The starting design is a nanobody set against a putative pterin-4-alpha-carbinolamine dehydratase from Gammaproteobacteria, on a largely hydrophobic surface of helices and neighboring loops. All structures and binding outcomes here are computed predictions, not measurements.

Target: MKLNREVVMVPMSRIHHVSYTSRTTMTDSTPAFDTFIRGLIKEPLTTELLDTAIMALEGWQRDSTEGIDCLAATFSFEDFNACMTFAERIAVLADEYDHHPELVIRYGKVTVRWWTHTAGGIAANDVFMATQTSQLTT

Starting nanobody: QVQLQESGGGLVQPGGSLRLSCAASGTIVMVSLLGWYRQAPGKERELVASIFLGNFTKYAESVEGRFTISRDNVKNTLYLQMNSLKPEDTAMYYCRDFFTDSWGQGTQVTVSS

Predicted complex (target, then binder):
Amino acid sequence: MKLNREVVMVPMSRIHHVSYTSRTTMTDSTPAFDTFIRGLIKEPLTTELLDTAIMALEGWQRDSTEGIDCLAATFSFEDFNACMTFAERIAVLADEYDHHPELVIRYGKVTVRWWTHTAGGIAANDVFMATQTSQLTT
Amino acid sequence: QVQLQESGGGLVQPGGSLRLSCAASGTIVMVSLLGWYRQAPGKERELVASIFLGNFTKYAESVEGRFTISRDNVKNTLYLQMNSLKPEDTAMYYCRDFFTDSWGQGTQVTVSS
Repeated sequence: MKLNREVVMVPMSRIHHVSYTSRTTMTDSTPAFDTFIRGLIKEPLTTELLDTAIMALEGWQRDSTEGIDCLAATFSFEDFNACMTFAERIAVLADEYDHHPELVIRYGKVTVRWWTHTAGGIAANDVFMATQTSQLTT
Repeated sequence: QVQLQESGGGLVQPGGSLRLSCAASGTIVMVSLLGWYRQAPGKERELVASIFLGNFTKYAESVEGRFTISRDNVKNTLYLQMNSLKPEDTAMYYCRDFFTDSWGQGTQVTVSS
């Protein structure tokens, strides 16, 4: 697997992975992980499970303003350039997992909204992507 | 830093039961993608069971119906209940946090008469 610190301007930091290639300690686990996560990422969440997940995710909340439930958070930065850098890191994640958010970029703030069209709202993959998004700030 | 510590392995007779525990720190079990792997002598590690959120679970075909993955969000601990154990379940069992690719050190399960 290709890993993690290549500082190319485009991939400012690699969070952590796409299950990547060859030097993993567990070759069988990578295909099984991909199969598992792809089988789960579009499943709808019950209200109870969603509420429980939001309680565990600091800074994320349900946002239904446009008639579709989204998992949303707003991140603060020092200036607009820092916001753009963060947005580019999210773009790398989104392309890696083939699931893309709405990003609203304002001076010093980036709002990120995840939802799954086929679920009509928030699915398990949106909680997964929210967790990955938060890890970019740590 | 994610740290995972397995416990609960041991020697058990065929048909018996064991419950494995994986105590986690540095990650929140409720929102992490977690799993149990096993490695028998001379074989590659294989995924046994995974859990995401409260009820998105997946099992290897060889253990479905016999093993149950679960968690305790208060104790931040992952479990594997293993029932109807067979000699072919003998292996070192590891827990994994998929989000951080972190592994425990393993706990041995031996099923023999």

Residues are numbered sequentially along each chain, not by an antibody scheme. CDR2 lays F52, L53 and F56 into a patch formed by target L40, L45, L49, A124, V127 and F128, with K58 against target F36. In CDR1, M30 and V31 cover target T52, A53, A56 and L57, while L33 meets target F33 and F36. CDR3 puts F98 on target F33 and F99 on target F128 and T131, and framework L47 rests on target A32.

## Design 1

With S50D and I51D in CDR2, predicted binding is reduced. Both original residues only graze target F36, and the variant cannot be placed reliably. Adjacent carboxylates may be costly beside an aromatic surface, or may disturb the nanobody's fold.

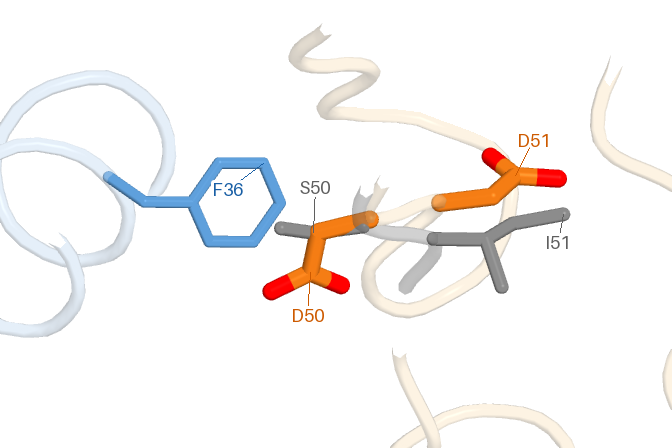
S50D and I51D near target F36, with the variant overlaid on the earlier pose, old side chains gray, new ones orange and target residues blue. These views use one predicted model apiece and draw its polar contacts as dashes; the text goes by what most predictions agree on, which may be fewer bonds.

## Design 2

The pair L53V and G54R ranks lower than the starting design. L53 spans target L45, L49, A124 and V127, whereas G54 has no consistent partner. Valine may fit that patch poorly, but the new pose is too uncertain to tell.

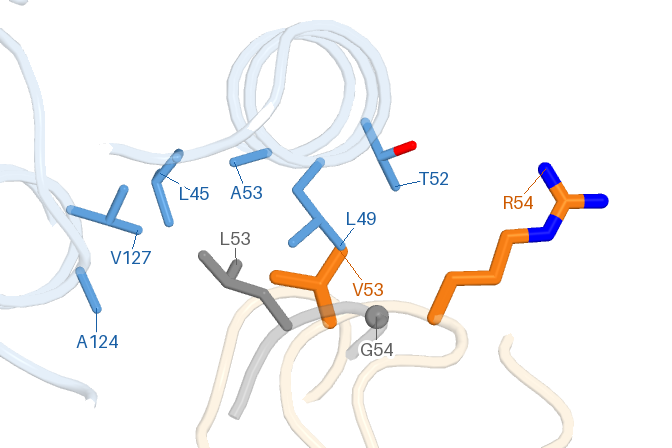
L53V and G54R with target L45, L49, A124 and V127.

## Design 3

Together, M30I, S50L and F99N are expected to enhance affinity, giving a new running best. I30 keeps methionine's contact with target T52. L50 lies against target F33 and F36, where serine only brushed F36. N99 gives up phenylalanine's hold on target F128 and T131, just skimming T131 and Q135. The added hydrophobic contact at 50 is a plausible source of the gain, though no edit is tested alone.

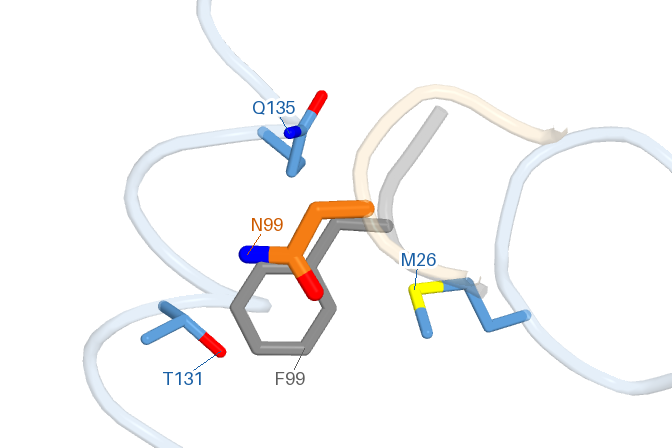
F99N near target M26, T131 and Q135, with the old binder overlaid on the new pose.

## Design 4

V29S with F56L is favored by the calculation, and both are carried forward. S29 lightly touches target A56, where valine had no regular contact. F56, by now against target F36, E43, L45 and A124, gives way to a leucine that meets target I41. The contacts do not clearly explain the gain.

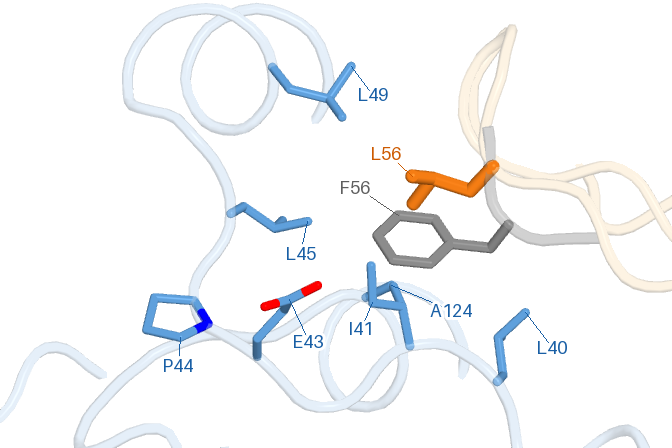
F56L among target L40, I41, E43, L45 and A124.

## Design 5

Combining S29D, F52Y and L53G greatly reduces predicted binding, and no trustworthy pose emerges. S29 is peripheral, but F52 sits among target L40, A124, V127 and F128, and L53 against target L45, L49 and A124. Adding a hydroxyl to that nonpolar patch while deleting the neighboring side chain probably undermines it.

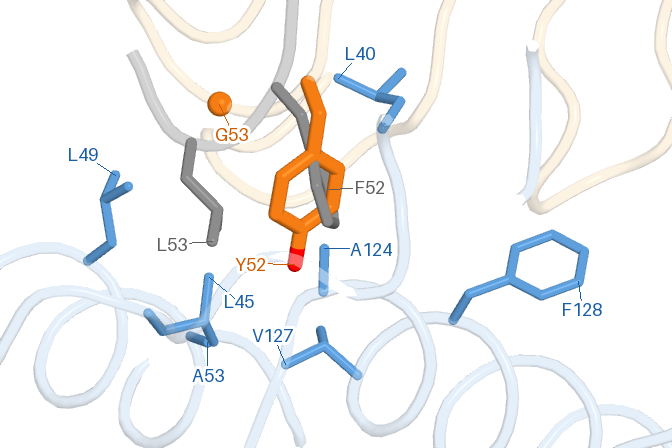
F52Y and L53G with target L40, L45, L49, A124, V127 and F128.

## Design 6

K58R and Y59I are predicted to be neutral, and neither is kept. Arginine trades lysine's contact with target F36 for L40 and a salt bridge to E43, while position 59 has no lasting contact either way. An exposed salt bridge may barely repay the cost of shedding water.

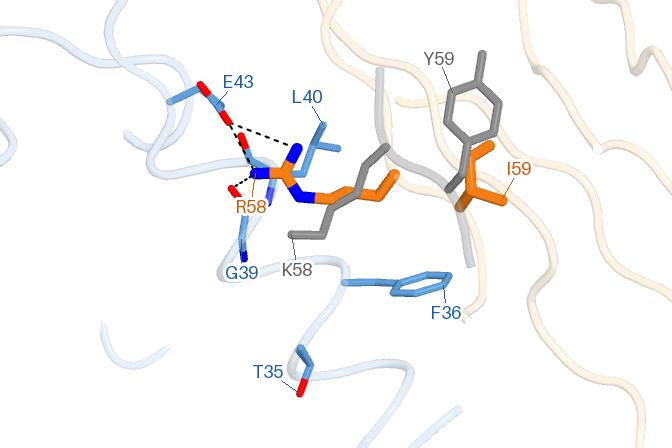
K58R and Y59I near target F36, L40 and E43.

## Design 7

L53F with R96G ranks lower than the running best. Phenylalanine keeps target L45, L49 and A124 and adds A53 and V127. Elsewhere, binder L33 gains target L40, but V31 loses target L57 and T131, and L47 loses target A32. The ring may displace its neighbors, or removing R96, which has no stable target contact, may loosen CDR3.

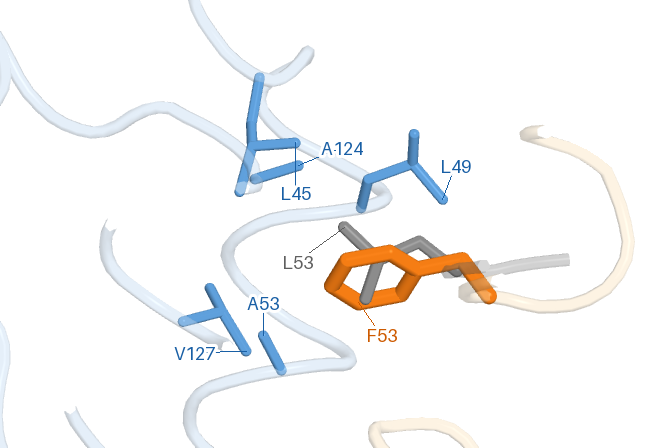
L53F among target L45, L49, A53, A124 and V127.

## Design 8

L53I, F98V and N99F are predicted to be strongly deleterious. I53 retains only target L45, and V98 merely grazes target T25 and F33, where the ring sat firmly on F33. F99 recovers target F128 and T131, apparently too little to offset those losses.

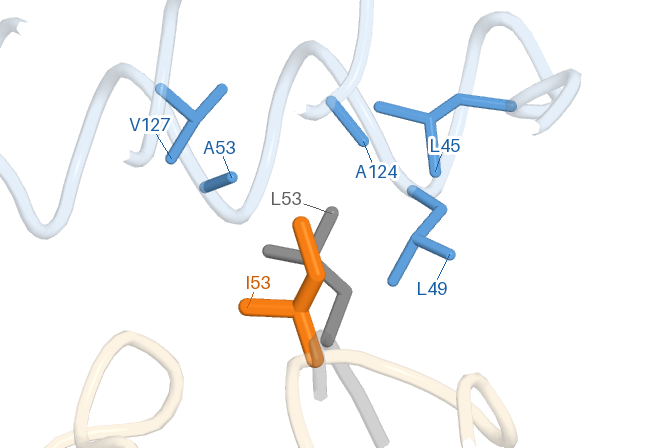
L53I with target L45, L49, A53, A124 and V127.

## Design 9

The calculation disfavors L53M, L56T and F98H. M53 exchanges target A124 for A53 and V127, T56 still meets target I41, and H98 still meets target F33. The contacts explain little, although threonine and histidine bring polar atoms to hydrophobic partners.

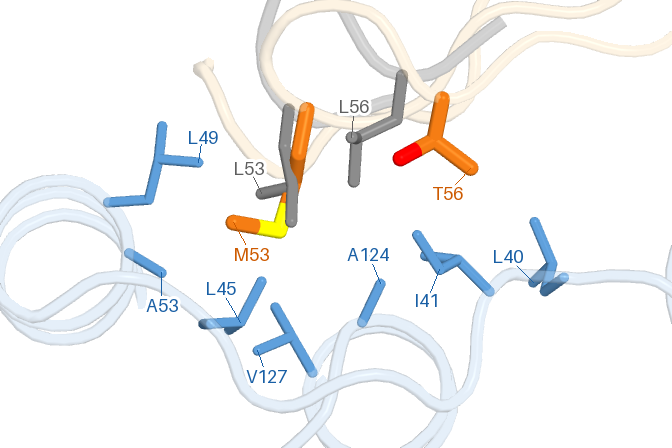
L53M and L56T with target I41, L45, L49, A53, A124 and V127.

## Design 10

With L56W and D101G, predicted binding is greatly improved, and this becomes the running best. Leucine reached only target I41, whereas the broad indole spans L40, I41, L49 and A124. G101 brushes target T25, where aspartate had no fixed partner.

The pose shifts: binder L47 and L50 gain target I37 and L53 gains target A53, while V31 leaves target A53 and A56, and L47 leaves target A32. Tryptophan looks like the anchor, but removing the CDR3 charge may also contribute.

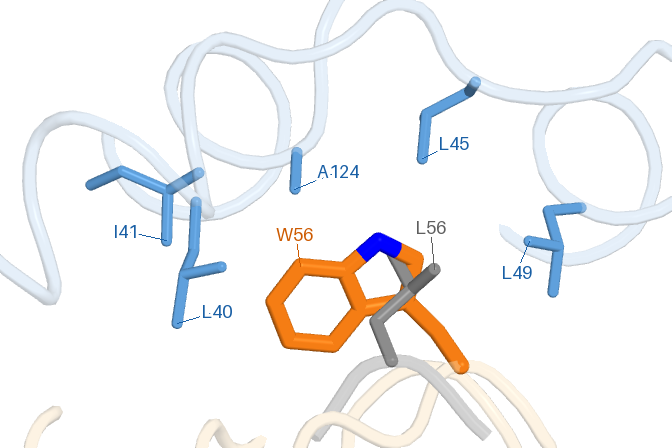
L56W among target L40, I41, L45, L49 and A124.

## Design 11

W56S and K58V together rank far lower. Serine replaces the indole's hydrophobic contacts with a hydrogen bond to target E43. Valine meets target F36, abandoning lysine's contact with L40 and the salt bridge to E43 it makes in the running best. The binder shifts, L47 and F98 leave target I37, and V31 returns to target A53 and A56. A hydrogen bond seems a poor trade for so much buried surface.

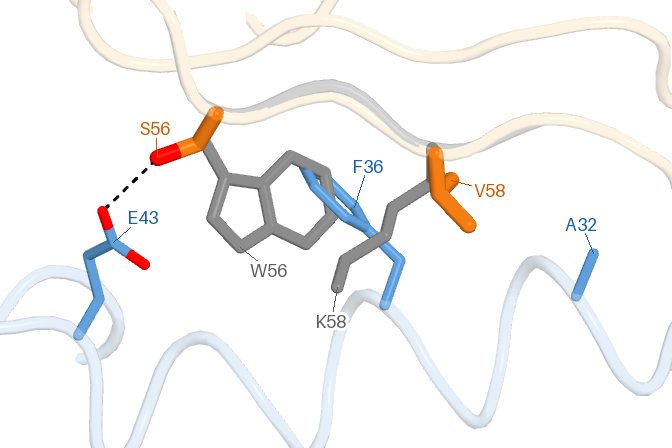
W56S and K58V near target A32, F36 and E43, with the old binder overlaid on the new pose.

## Design 12

L33F with F98W is expected to reduce affinity sharply. The binder's new F33 keeps target F128 and gains I41 and A124, but loses target F33. W98 holds only target I37, where phenylalanine also reached F33 and F128. Binder F52 loses target F128, and N99 switches its hydrogen bond from target Q132 to T131. The larger side chains probably crowd the interface.

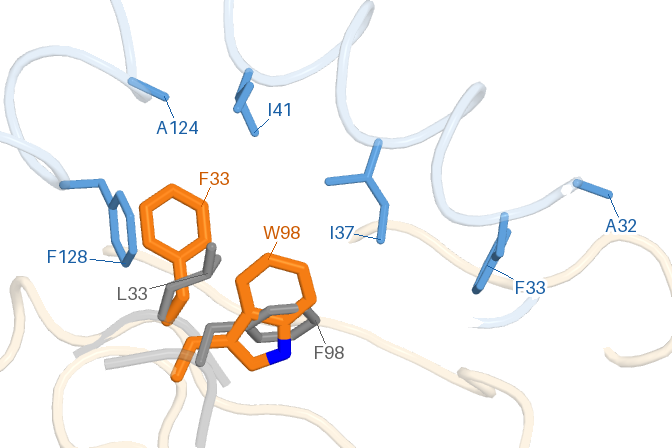
L33F and F98W with target F33, I37, I41, A124 and F128.

## Design 13

L50R and G101P are strongly disfavored by the calculation. Arginine lies along target F33 and F36 instead of I37, and proline loses glycine's slight touch on target T25. As the pose shifts, L47 also leaves target I37 and K58 leaves target L40. A charge among nonpolar residues or a stiffened CDR3 could be responsible.

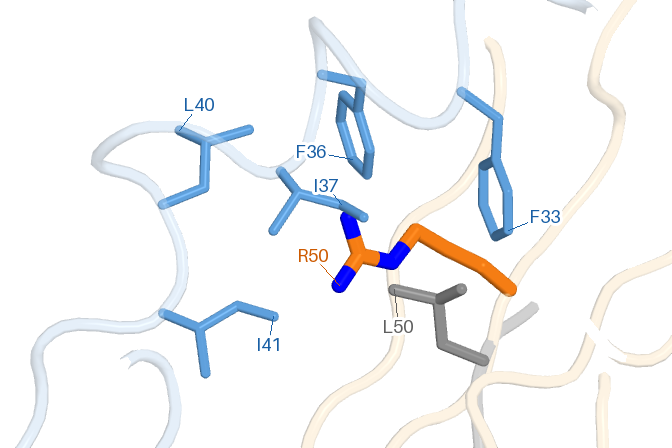
L50R with target F33, F36, I37 and L40.

## Design 14

Predicted binding is reduced by V31M with N55V. Methionine keeps target L57 and adds A53 and A56, while position 55 skims target L49 before and after. Binder L53 loses target L45, so the extra CDR1 reach may come at CDR2's expense.

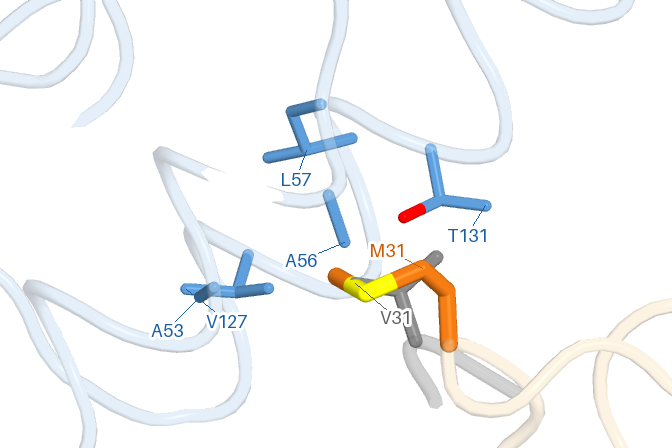
V31M beside target A53, A56 and L57.

## Design 15

L33P, L50R and Y59F rank far below the running best. P33 keeps target F128 but loses target F33, R50 leaves target I37 and only grazes L40, and F59 loses tyrosine's faint contact with target F36. The pose moves, breaking the K58 salt bridge and separating F52 from target F128. Charge at 50 is again suspect, though proline could also distort the backbone.

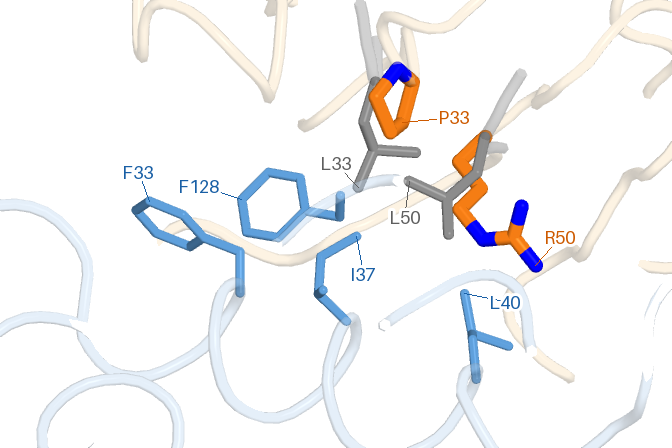
L33P and L50R with target F33, I37, L40 and F128.

## Design 16

W56L and F98L are expected to reduce affinity substantially. L56 contacts target E43 in place of the indole's hydrophobic patch, and L98 keeps target F33 but not I37 or F128. The binder shifts, with L47 moving from target I37 to F33. Leucine is nonpolar, but seems unable to span what these rings cover.

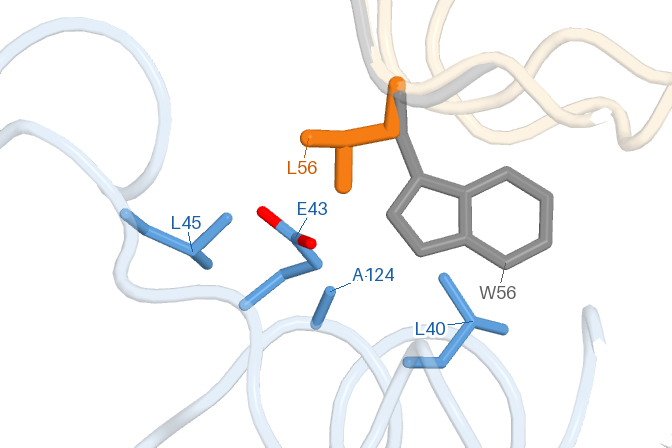
W56L near target L40, E43, L45 and A124, with the old binder overlaid on the new pose.

## Design 17

L50K with G101K is predicted to be highly deleterious. K50 meets target F36 rather than I37, and K101 forms a salt bridge with target E96. The pose shifts, with binder L33 leaving target F33 and L47 leaving target I37. The new ion pair apparently cannot make up for the disturbed hydrophobic center.

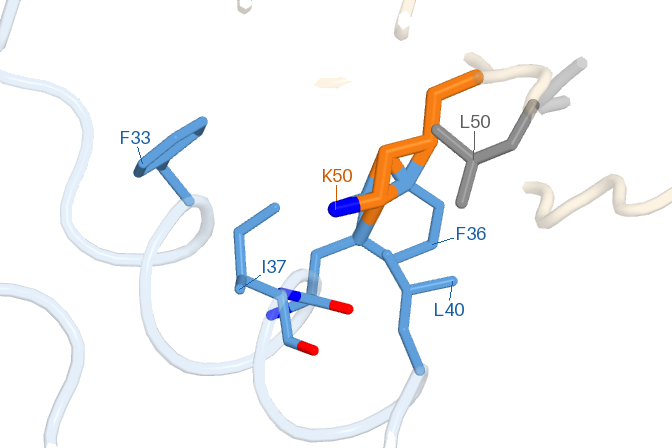
L50K with target F33, F36, I37 and L40.

## What the target favors

Design 10 is the overall best, ranking far higher than the start with a confidently predicted interface. It carries V29S, M30I, S50L, F56W, F99N and D101G.

Final nanobody: QVQLQESGGGLVQPGGSLRLSCAASGTISIVSLLGWYRQAPGKERELVALIFLGNWTKYAESVEGRFTISRDNVKNTLYLQMNSLKPEDTAMYYCRDFNTGSWGQGTQVTVSS

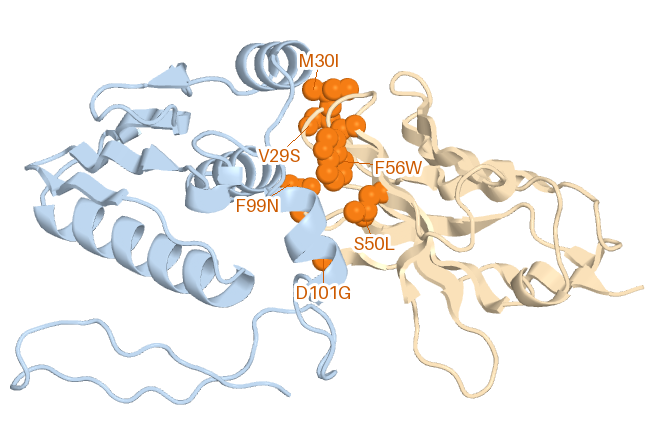
The final complex, with the target pale blue, the binder pale orange and side chains that differ from the start as orange spheres.

The predictions favor a closely fitted hydrophobic face, though edits always came in groups, so each positional preference is an inference. CDR2 carries much of it: tryptophan at 56 across target L40, I41, L49 and A124, phenylalanine at 52 on target A124, V127 and F128, and leucine at 53 on target L45, L49 and A53. Binder L47 and L50 cover target I37, while L33 and F98 both bridge target F33 and F128.

At the rim, binder I30 and V31 suit target T52 and L57. Polar contacts belong at the edges too, where K58 pairs with target E43 and N99 hydrogen bonds to target Q132.

The calculation disfavors designs that put a charge at 50, replace L53 or F98, or shrink W56. Extra bulk is no general remedy, and new salt bridges or hydrogen bonds do not appear to compensate for a poorer hydrophobic fit.